Designing a minibinder against the penicillinase repressor

The target is the penicillinase repressor from Planctomycetia.

Target sequence: MPEIDIDVTDTELSVLEILWAHPEGIAVREIVLKLYGRHEHSLHGGVKSFLDRLLEKGLVAVDKSGFAHRFSAVLDRQEFVGLQLKKMAESHFGGSLAPMLLSLVDQVKLSEKQRASIEKIIKNIKD

Starting binder sequence: SAARERRDEDYLILYIARFIVAVQQGEDGEEAGASLERKLRRKTGDNPRIIALFREAIKDLLQ

Computed backbone of the complex, before any changes:
């Protein structure tokens, strides 16, 4: 069975950001307005194309029960990020989450005390 | 039980990473922490050691 494909373009991520802000679902017209600041019929085709690709990836669902189709994100933002982090661990750290977290900690601006706290927690849970 | 605890420890690590990313993306730290804690409780069956460690991490990261 195909699983959710979380490899998205920058534009597809922008669409997901809009859907995360509207968990009840949102129509194409409103997505166009939020992406471009205006509604023009010529922009609908592009947005529909992004939505179709996200549907194929399992990241978007559509409710066709109403007058206008309403699109929603299958995963909330935090769930999507979780899958991205797991994929990073699988791709670059052999599926190991501890070195993935340590790499993340090295890249963000944490205080020395904050970094030490996270490192201590990781050490305390080793098998 | 040891395999279950190791699974819960993996969730802890993942959820700390998720918290860091959420804050880096501009989410409110208290809201992100509360939301992720609720999900972590469900994933770990309310494992008290894991939840205590998560709360400690979030507290330190928000200081």
């Amino acid at each position: 069975m195909p699983e959710i494909d979380i490899d998205v373009t920058d534009t597809e991520l922008s669409v997901l950001e809009i859907l995360w802000a509207h968990p009840e679902g949102i129509a194409v017209r409103e997505i166009v307005l939020k992406l471009y600041g205006r509604h023009e019929h010529s922009l609908h085709g592009g947005v529909k194309s992004f939505l179709d690709r996200l549907l194929e990836k399992g990241l978007v669902a559509v409710d066709k029960s109403g007058f206008a189709h309403r699109f929603s994100a299958v995963l909330d933002r935090q769930e999507f990020v979780g899958l991205q982090l797991k994929k990073m661990a699988e791709s670059h750290f052999g599926g190991s989450l501890a070195p993935m977290l340590l790499s993340l900690v090295d890249q963000v601006k944490l205080s020395e005390k904050q970094r030490a706290s996270i490192e201590k927690i990781i050490k305390n849970i080793k098998d | 039980s040891a395999a279950r605890e190791r699974r819960d420890e993996d969730y802890l690590i993942l959820y700390i990473a998720r918290f860091i990313v959420a804050v880096q993306q501009g989410e409110d730290g208290e809201e992100a922490g509360a939301s992720l804690e609720r999900k972590l409780r469900r994933k770990t069956g309310d494992n008290p050691r894991i939840i205590a460690l998560f709360r400690e991490a979030i507290k330190d990261l928000l200081q």

Nothing here was measured in an experiment: every structure and every effect on binding is a computed prediction.

1. The starting binder is our first working design, the one a mutation has to beat. Its Ile16, in helix 1, rests against the target's Leu101. If isoleucine 16 were mutated to phenylalanine, would binding suffer? Result: Yes, predicted binding suffers greatly, and Ile16 stays. The binder can no longer be placed on the target reliably, so there are no new contacts to read. The rigid ring is probably too bulky for a space that suits isoleucine.

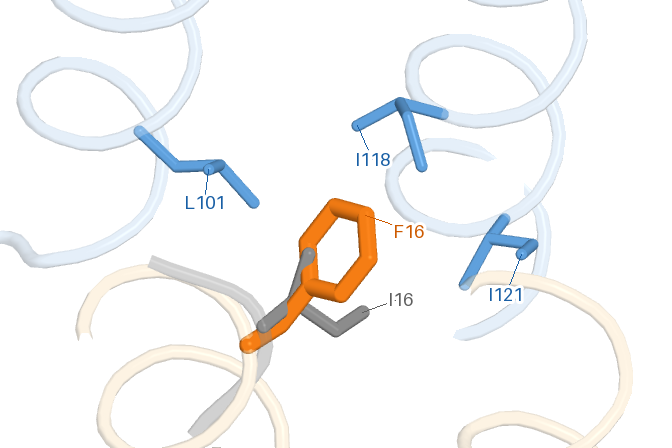
Isoleucine 16 to phenylalanine, overlaid on the earlier pose, with the old side chain in gray, the new one in orange, and the target's Leu101, Ile118 and Ile121 in blue. The close-ups each come from a single predicted structure, whose polar contacts are dashed; the text follows the consensus of the predictions, so the two can differ.

2. The binder's Glu9, also in helix 1, lies against the target's Ile125. Where does glutamate 9 to methionine belong: stronger binder, weaker binder, or no change? Result: No real change is predicted, so the mutation is dropped. Methionine still touches Ile125, while some contacts elsewhere disappear, including the salt bridge from the binder's Glu27 to the target's Arg77. The carbon stem of glutamate may already cover Ile125 well enough.

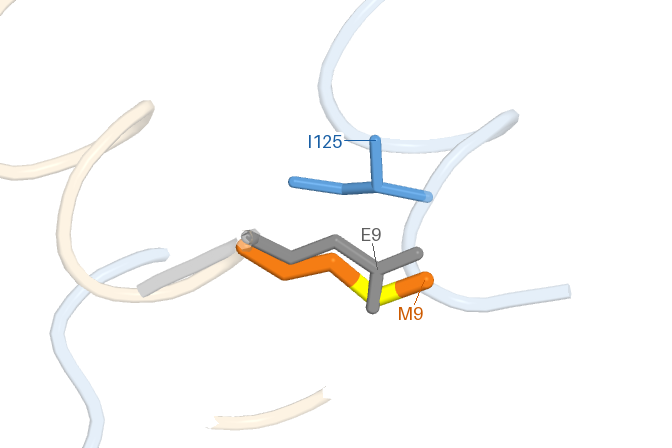
Glutamate 9 to methionine, beside the target's Ile125.

3. The binder's Arg6, early in helix 1, has no lasting contact with the target. True or false: arginine 6 to proline changes binding very little? Result: True in the model, and Arg6 stays. Proline finds no partner either, and a hydrogen bond from the binder's Ser35 to the target's Gln78 is lost. Proline usually disrupts helices, but may be tolerated this close to the start of one.

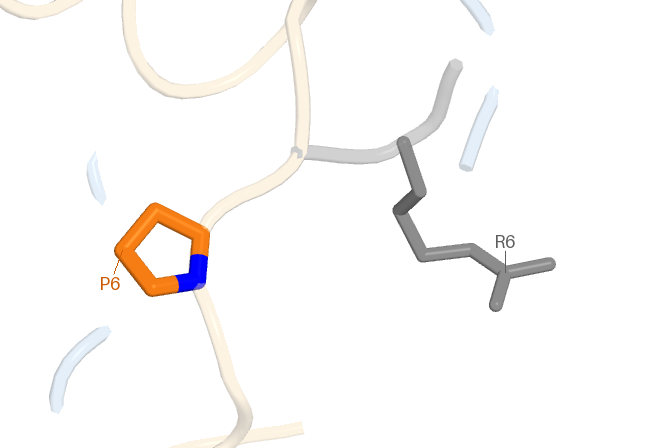
Arginine 6 to proline, with the old binder overlaid on the new pose and no target residue near enough to draw.

4. The working design still has Glu9 against the target's Ile125. Can you tell whether glutamate 9 to valine makes a weaker binder? Result: Not weaker, just about equivalent by prediction, and the mutation is not kept. Valine meets Ile125 as glutamate and methionine do, which suggests that neither charge nor length matters much here.

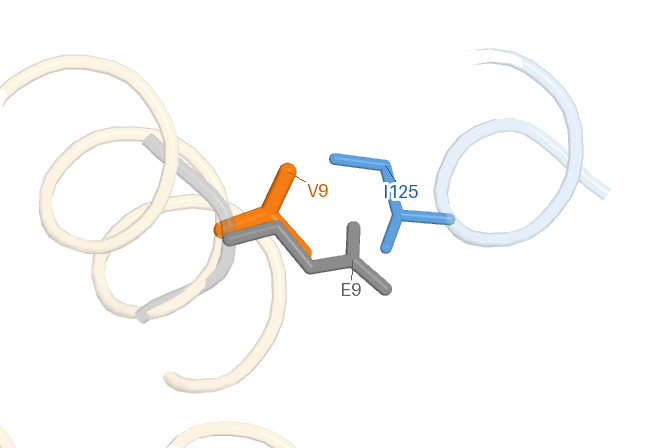
Glutamate 9 to valine, with the target's Ile125.

5. The binder's Ile13, in helix 1, nestles among the target's Leu97, Ala98, Leu101 and Ile125. Would you expect isoleucine 13 to leucine to loosen the binder's hold? Result: No, the modelled hold is essentially unchanged, and Ile13 remains. Leucine reaches the same partners, although the binder's Ser35 loses its hydrogen bond to the target's Gln78. This hydrophobic patch seems to accept either branching pattern in a side chain of this size.

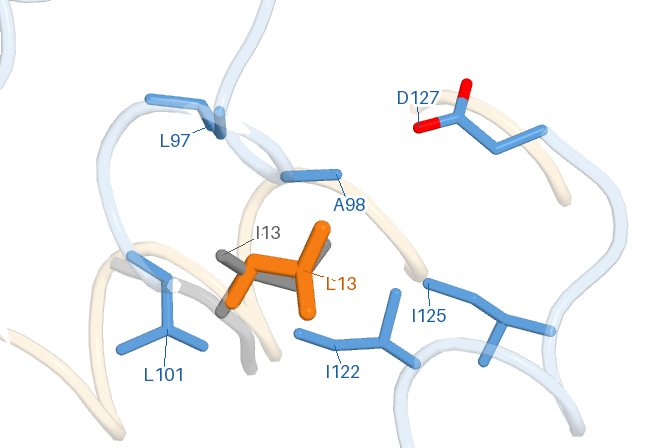
Isoleucine 13 to leucine, among target residues including Leu97, Ala98, Leu101 and Ile125.

6. In helix 3, the binder's Ala57 only grazes the target's Ile118 and Ile121. Is alanine 57 to valine expected to enhance affinity or reduce it? Result: It is expected to enhance it, and Val57 joins the working design. Valine sits against the target's Ser117, Ile118 and Ile121. Elsewhere, the binder's Leu61 gains packing with the target's Gln114, and the binder's Arg18 loses touch with the target's Leu85. The added methyl groups likely fill a hydrophobic gap that alanine leaves open.

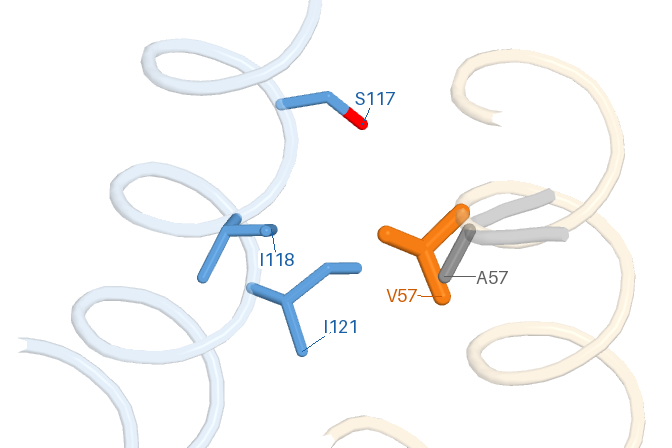
Alanine 57 to valine, with the target's Ser117, Ile118 and Ile121.

7. The binder's Val21, in helix 1, contacts the target's Val81, Leu85 and Leu104. If we made the mutation valine 21 to aspartate, would binding suffer? Result: Yes, computed binding suffers severely, so Val21 stays. Aspartate merely brushes the target's Arg77 and Val81, and the binder's Ala17 and Ser35 lose their contacts with the target's Met100 and Gln78. A carboxylate is costly to strip of water, and this nonpolar patch presumably offers little in return.

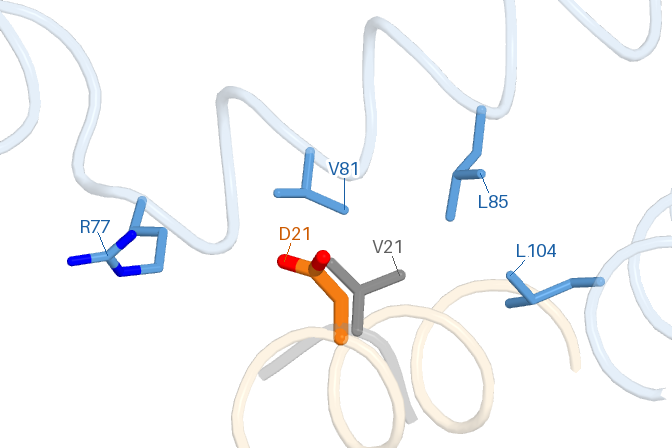
Valine 21 to aspartate, with the target's Arg77, Val81, Leu85 and Leu104.

8. The binder's Asp10, in helix 1, leans on the target's Leu97. How would you sort aspartate 10 to glutamate: stronger binder, weaker binder, or no change? Result: No appreciable change is predicted, and Asp10 is retained. Glutamate keeps the Leu97 contact, while the binder's Val57 slips from the target's Ser117 and Ile118. With the same charge and the same partner, the extra methylene apparently adds little.

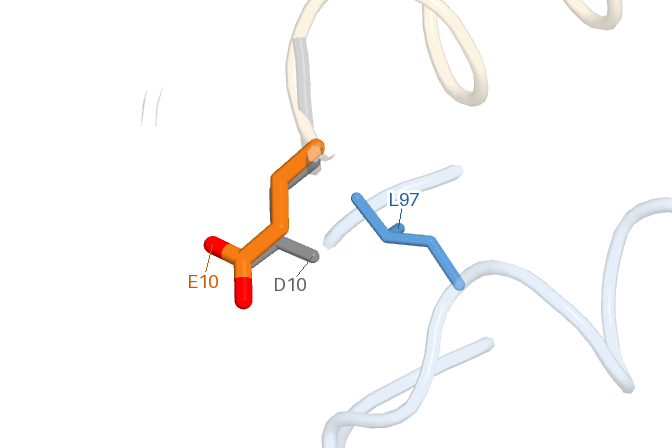
Aspartate 10 to glutamate, next to the target's Leu97.

9. In the working design, Leu12 of helix 1 makes only faint contact with the target's Ile121 and Ile125. True or false: leucine 12 to isoleucine has little effect on binding? Result: True, as predicted affinity holds about level, and Leu12 stays. Isoleucine settles against Ile125, and the binder's Ile16 picks up the target's Ile118. The added contacts bring no clear benefit, perhaps because the swap rearranges hydrophobic bulk without adding any.

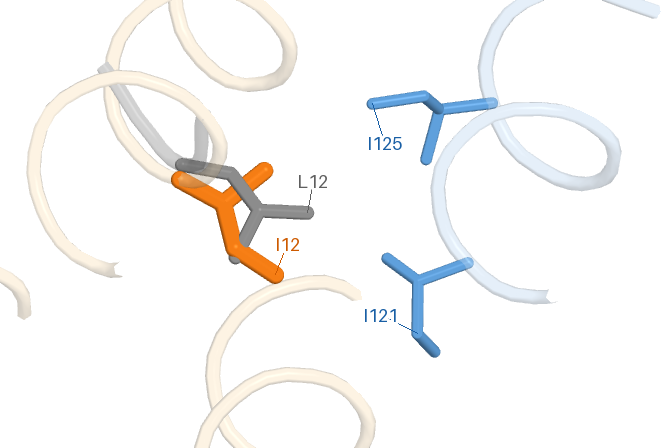
Leucine 12 to isoleucine, with the target's Ile121 and Ile125.

10. The binder's Gln25, late in helix 1, lightly touches the target's Arg77 and Val81. Would you say glutamine 25 to aspartate makes a weaker binder? Result: Yes, the prediction is a weaker binder, and Gln25 is kept. Aspartate makes no stable contact with the target, despite the positive Arg77 nearby. One possibility is that a negative charge sits poorly near the target's nonpolar Val81 or the binder's own Glu27.

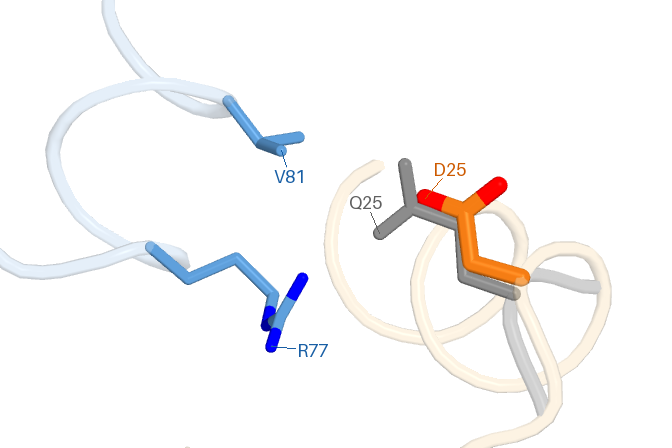
Glutamine 25 to aspartate, with the target's Arg77 and Val81.

11. The binder's Arg49, in helix 3, skims the target's Asn124 and Ile125. Would you expect arginine 49 to phenylalanine to loosen the hold? Result: Yes, the predicted hold loosens drastically, and Arg49 stays. No trustworthy arrangement of the complex emerges. Arginine's slight contacts do not explain so large a loss, though the ring might crowd the interface or disturb the binder's own fold.

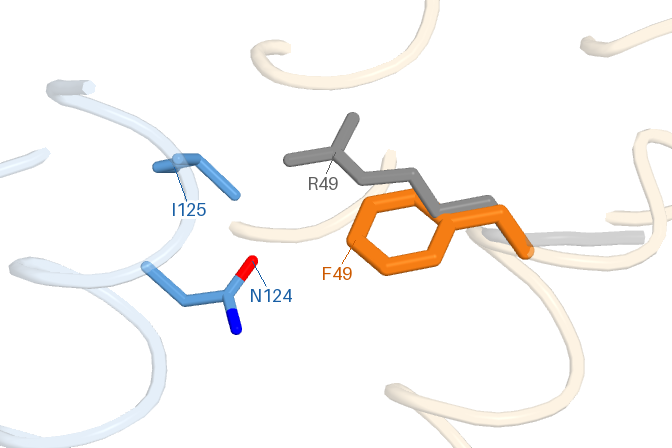
Arginine 49 to phenylalanine, overlaid on the earlier pose, with the target's Asn124 and Ile125.

12. The binder's Arg18, in helix 1, donates a hydrogen bond to the backbone of the target's Gln78 and lies over its Gly82. Should arginine 18 to aspartate enhance affinity or reduce it? Result: It is expected to reduce it sharply, and the mutation is discarded. Aspartate hydrogen-bonds to Gln78, and new salt bridges join the binder's Asp10 and Lys43 to the target's Lys86 and Asp76, respectively. However, the binder's Ala17 leaves the target's Met100, and the binder's Val21 leaves the target's Val81 and Leu85. A charge held close to the helix probably disrupts hydrophobic packing that the salt bridges cannot replace.

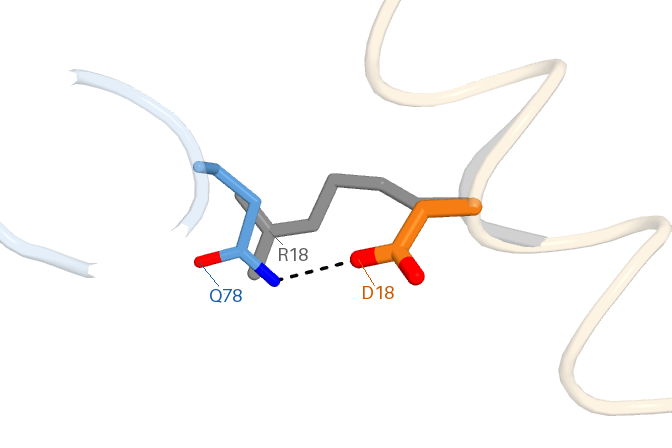
Arginine 18 to aspartate, with the old binder overlaid on the new pose, beside the target's Gln78.

13. In helix 2, the binder's Lys39 forms a salt bridge with the target's Asp76 and a hydrogen bond with its Gln78. With lysine 39 to arginine, would binding suffer? Result: No, predicted binding holds steady, and Lys39 remains. Arginine preserves the salt bridge and rests against Gln78, which loses its hydrogen bonds to this position and to the binder's Ser35. Either positive side chain seems an adequate partner for Asp76.

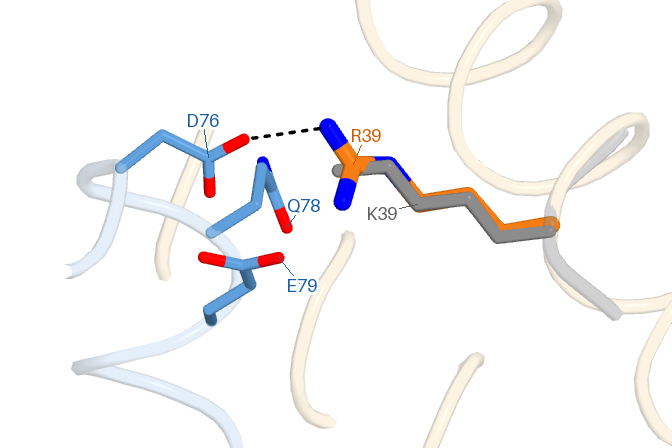
Lysine 39 to arginine, with the target's Asp76, Gln78 and Glu79.

14. The binder's Gln25 is still just within reach of the target's Arg77 and Val81. Which bin fits glutamine 25 to glutamate: stronger binder, weaker binder, or no change? Result: A much weaker binder is predicted, so Gln25 stays. Glutamate only grazes Arg77, without a salt bridge, and the binder's Val21 and Ser35 lose their contacts with the target's Leu85 and Gln78. Because glutamate is nearly the shape of glutamine, and aspartate also does harm, negative charge is the likely cause.

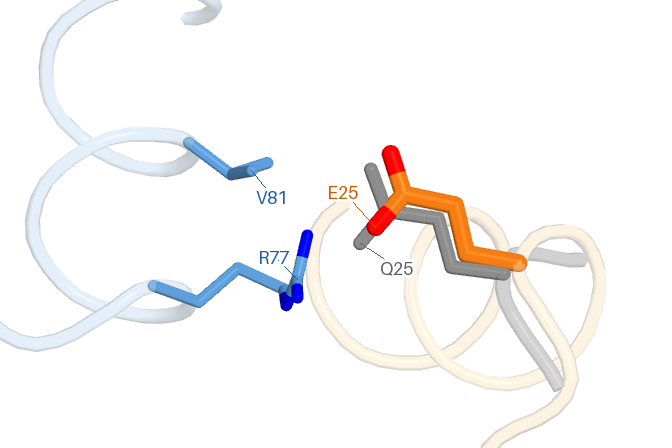
Glutamine 25 to glutamate, with the target's Arg77 and Val81.

15. The working design's Arg18 covers the target's Gly82 and hydrogen-bonds to the backbone of the target's Gln78. True or false: arginine 18 to isoleucine changes binding very little? Result: False; predicted binding improves greatly, and Ile18 joins Val57 in the working design. Isoleucine fits against the target's Gln78, Val81 and Gly82. The backbone hydrogen bond is gone, as is one from the binder's Glu27 to Gln78. Glycine has no side chain, so the target helix probably offers a shallow nonpolar hollow beside Val81, which suits a compact hydrophobic group better than arginine or aspartate.

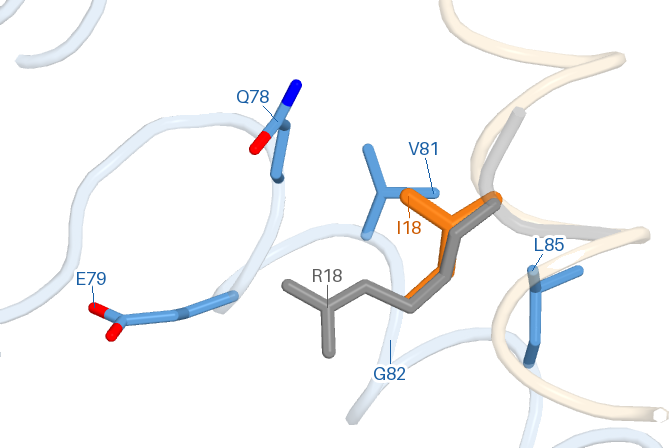
Arginine 18 to isoleucine, with the target's Gln78, Glu79, Val81, Gly82 and Leu85.

16. Gln63, at the binder's C-terminus, has a hydrogen bond with the target's Lys113 and a backbone hydrogen bond with the target's Gln114. Do you think glutamine 63 to asparagine makes a weaker binder? Result: Not weaker, just comparable in the model, and Gln63 is retained. The shorter asparagine loses those bonds and scarcely reaches Gln114. Hydrogen bonds at a chain end may be worth little, since water can readily replace them.

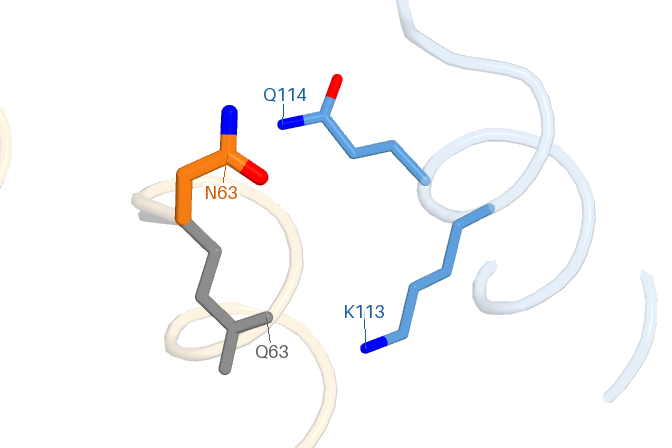
Glutamine 63 to asparagine, with the target's Lys113 and Gln114.

17. The binder's Glu9 continues to rest on the target's Ile125. Is glutamate 9 to tyrosine expected to enhance affinity or reduce it? Result: It is expected to do neither, and Glu9 stays. Tyrosine also touches Ile125. The binder's Ile16 gains the target's Ile118, while the binder's Val57 loses the target's Ser117 and Ile118, and the binder's Gln63 loses its backbone bond with the target's Gln114. Position 9 probably lies at an open rim with room for many shapes.

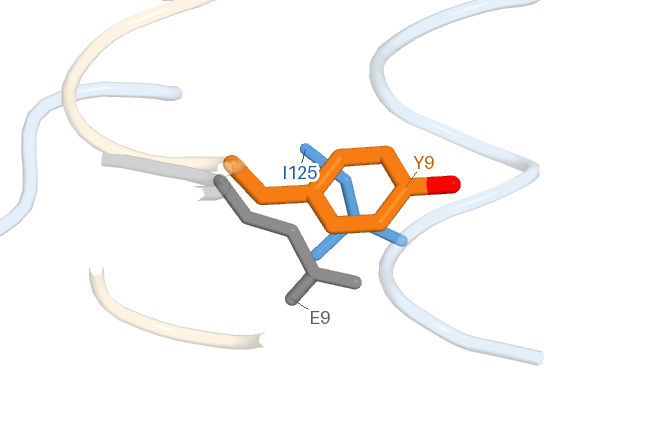
Glutamate 9 to tyrosine, beside the target's Ile125.

The best design overall carries alanine 57 to valine and arginine 18 to isoleucine. It is predicted to bind far better than the starting binder, and its interface is modelled with confidence.

Final binder sequence: SAARERRDEDYLILYIAIFIVAVQQGEDGEEAGASLERKLRRKTGDNPRIIALFREVIKDLLQ

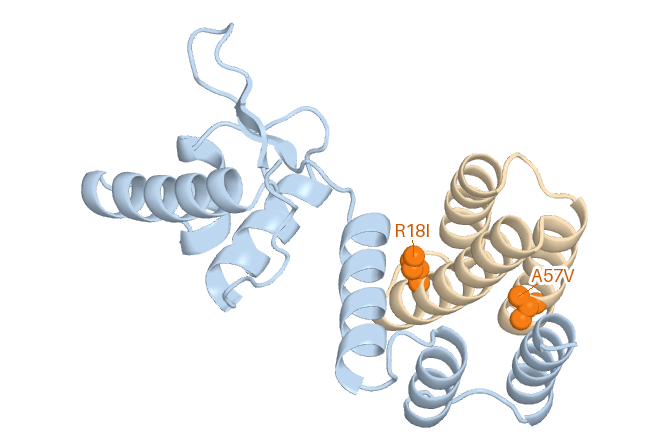
The whole final complex, with the target in pale blue, the binder in pale orange, and the mutated side chains Ile18 and Val57 as orange spheres.

What does this target want from a binder? The predictions favor a closely fitted aliphatic face. On binder helix 1, that means isoleucine or leucine at 13 for the patch around the target's Leu97 and Leu101, with isoleucine at 16 alongside. It also means isoleucine at 18 over the target's Val81 and Gly82, and valine at 21 against its Val81, Leu85 and Leu104. On helix 3, valine at 57 is favored over alanine for reaching the target's Ile118 and Ile121.

Around this core the predictions are more permissive. Binder position 39 pairs with the target's Asp76 as lysine or arginine, and the mutations tried at binder positions 6, 9, 10, 12 and 63 make little difference. The predictions argue against phenylalanine at binder positions 16 and 49, and against acidic side chains at 18, 21 and 25, even where the target's Arg77 seems to invite one.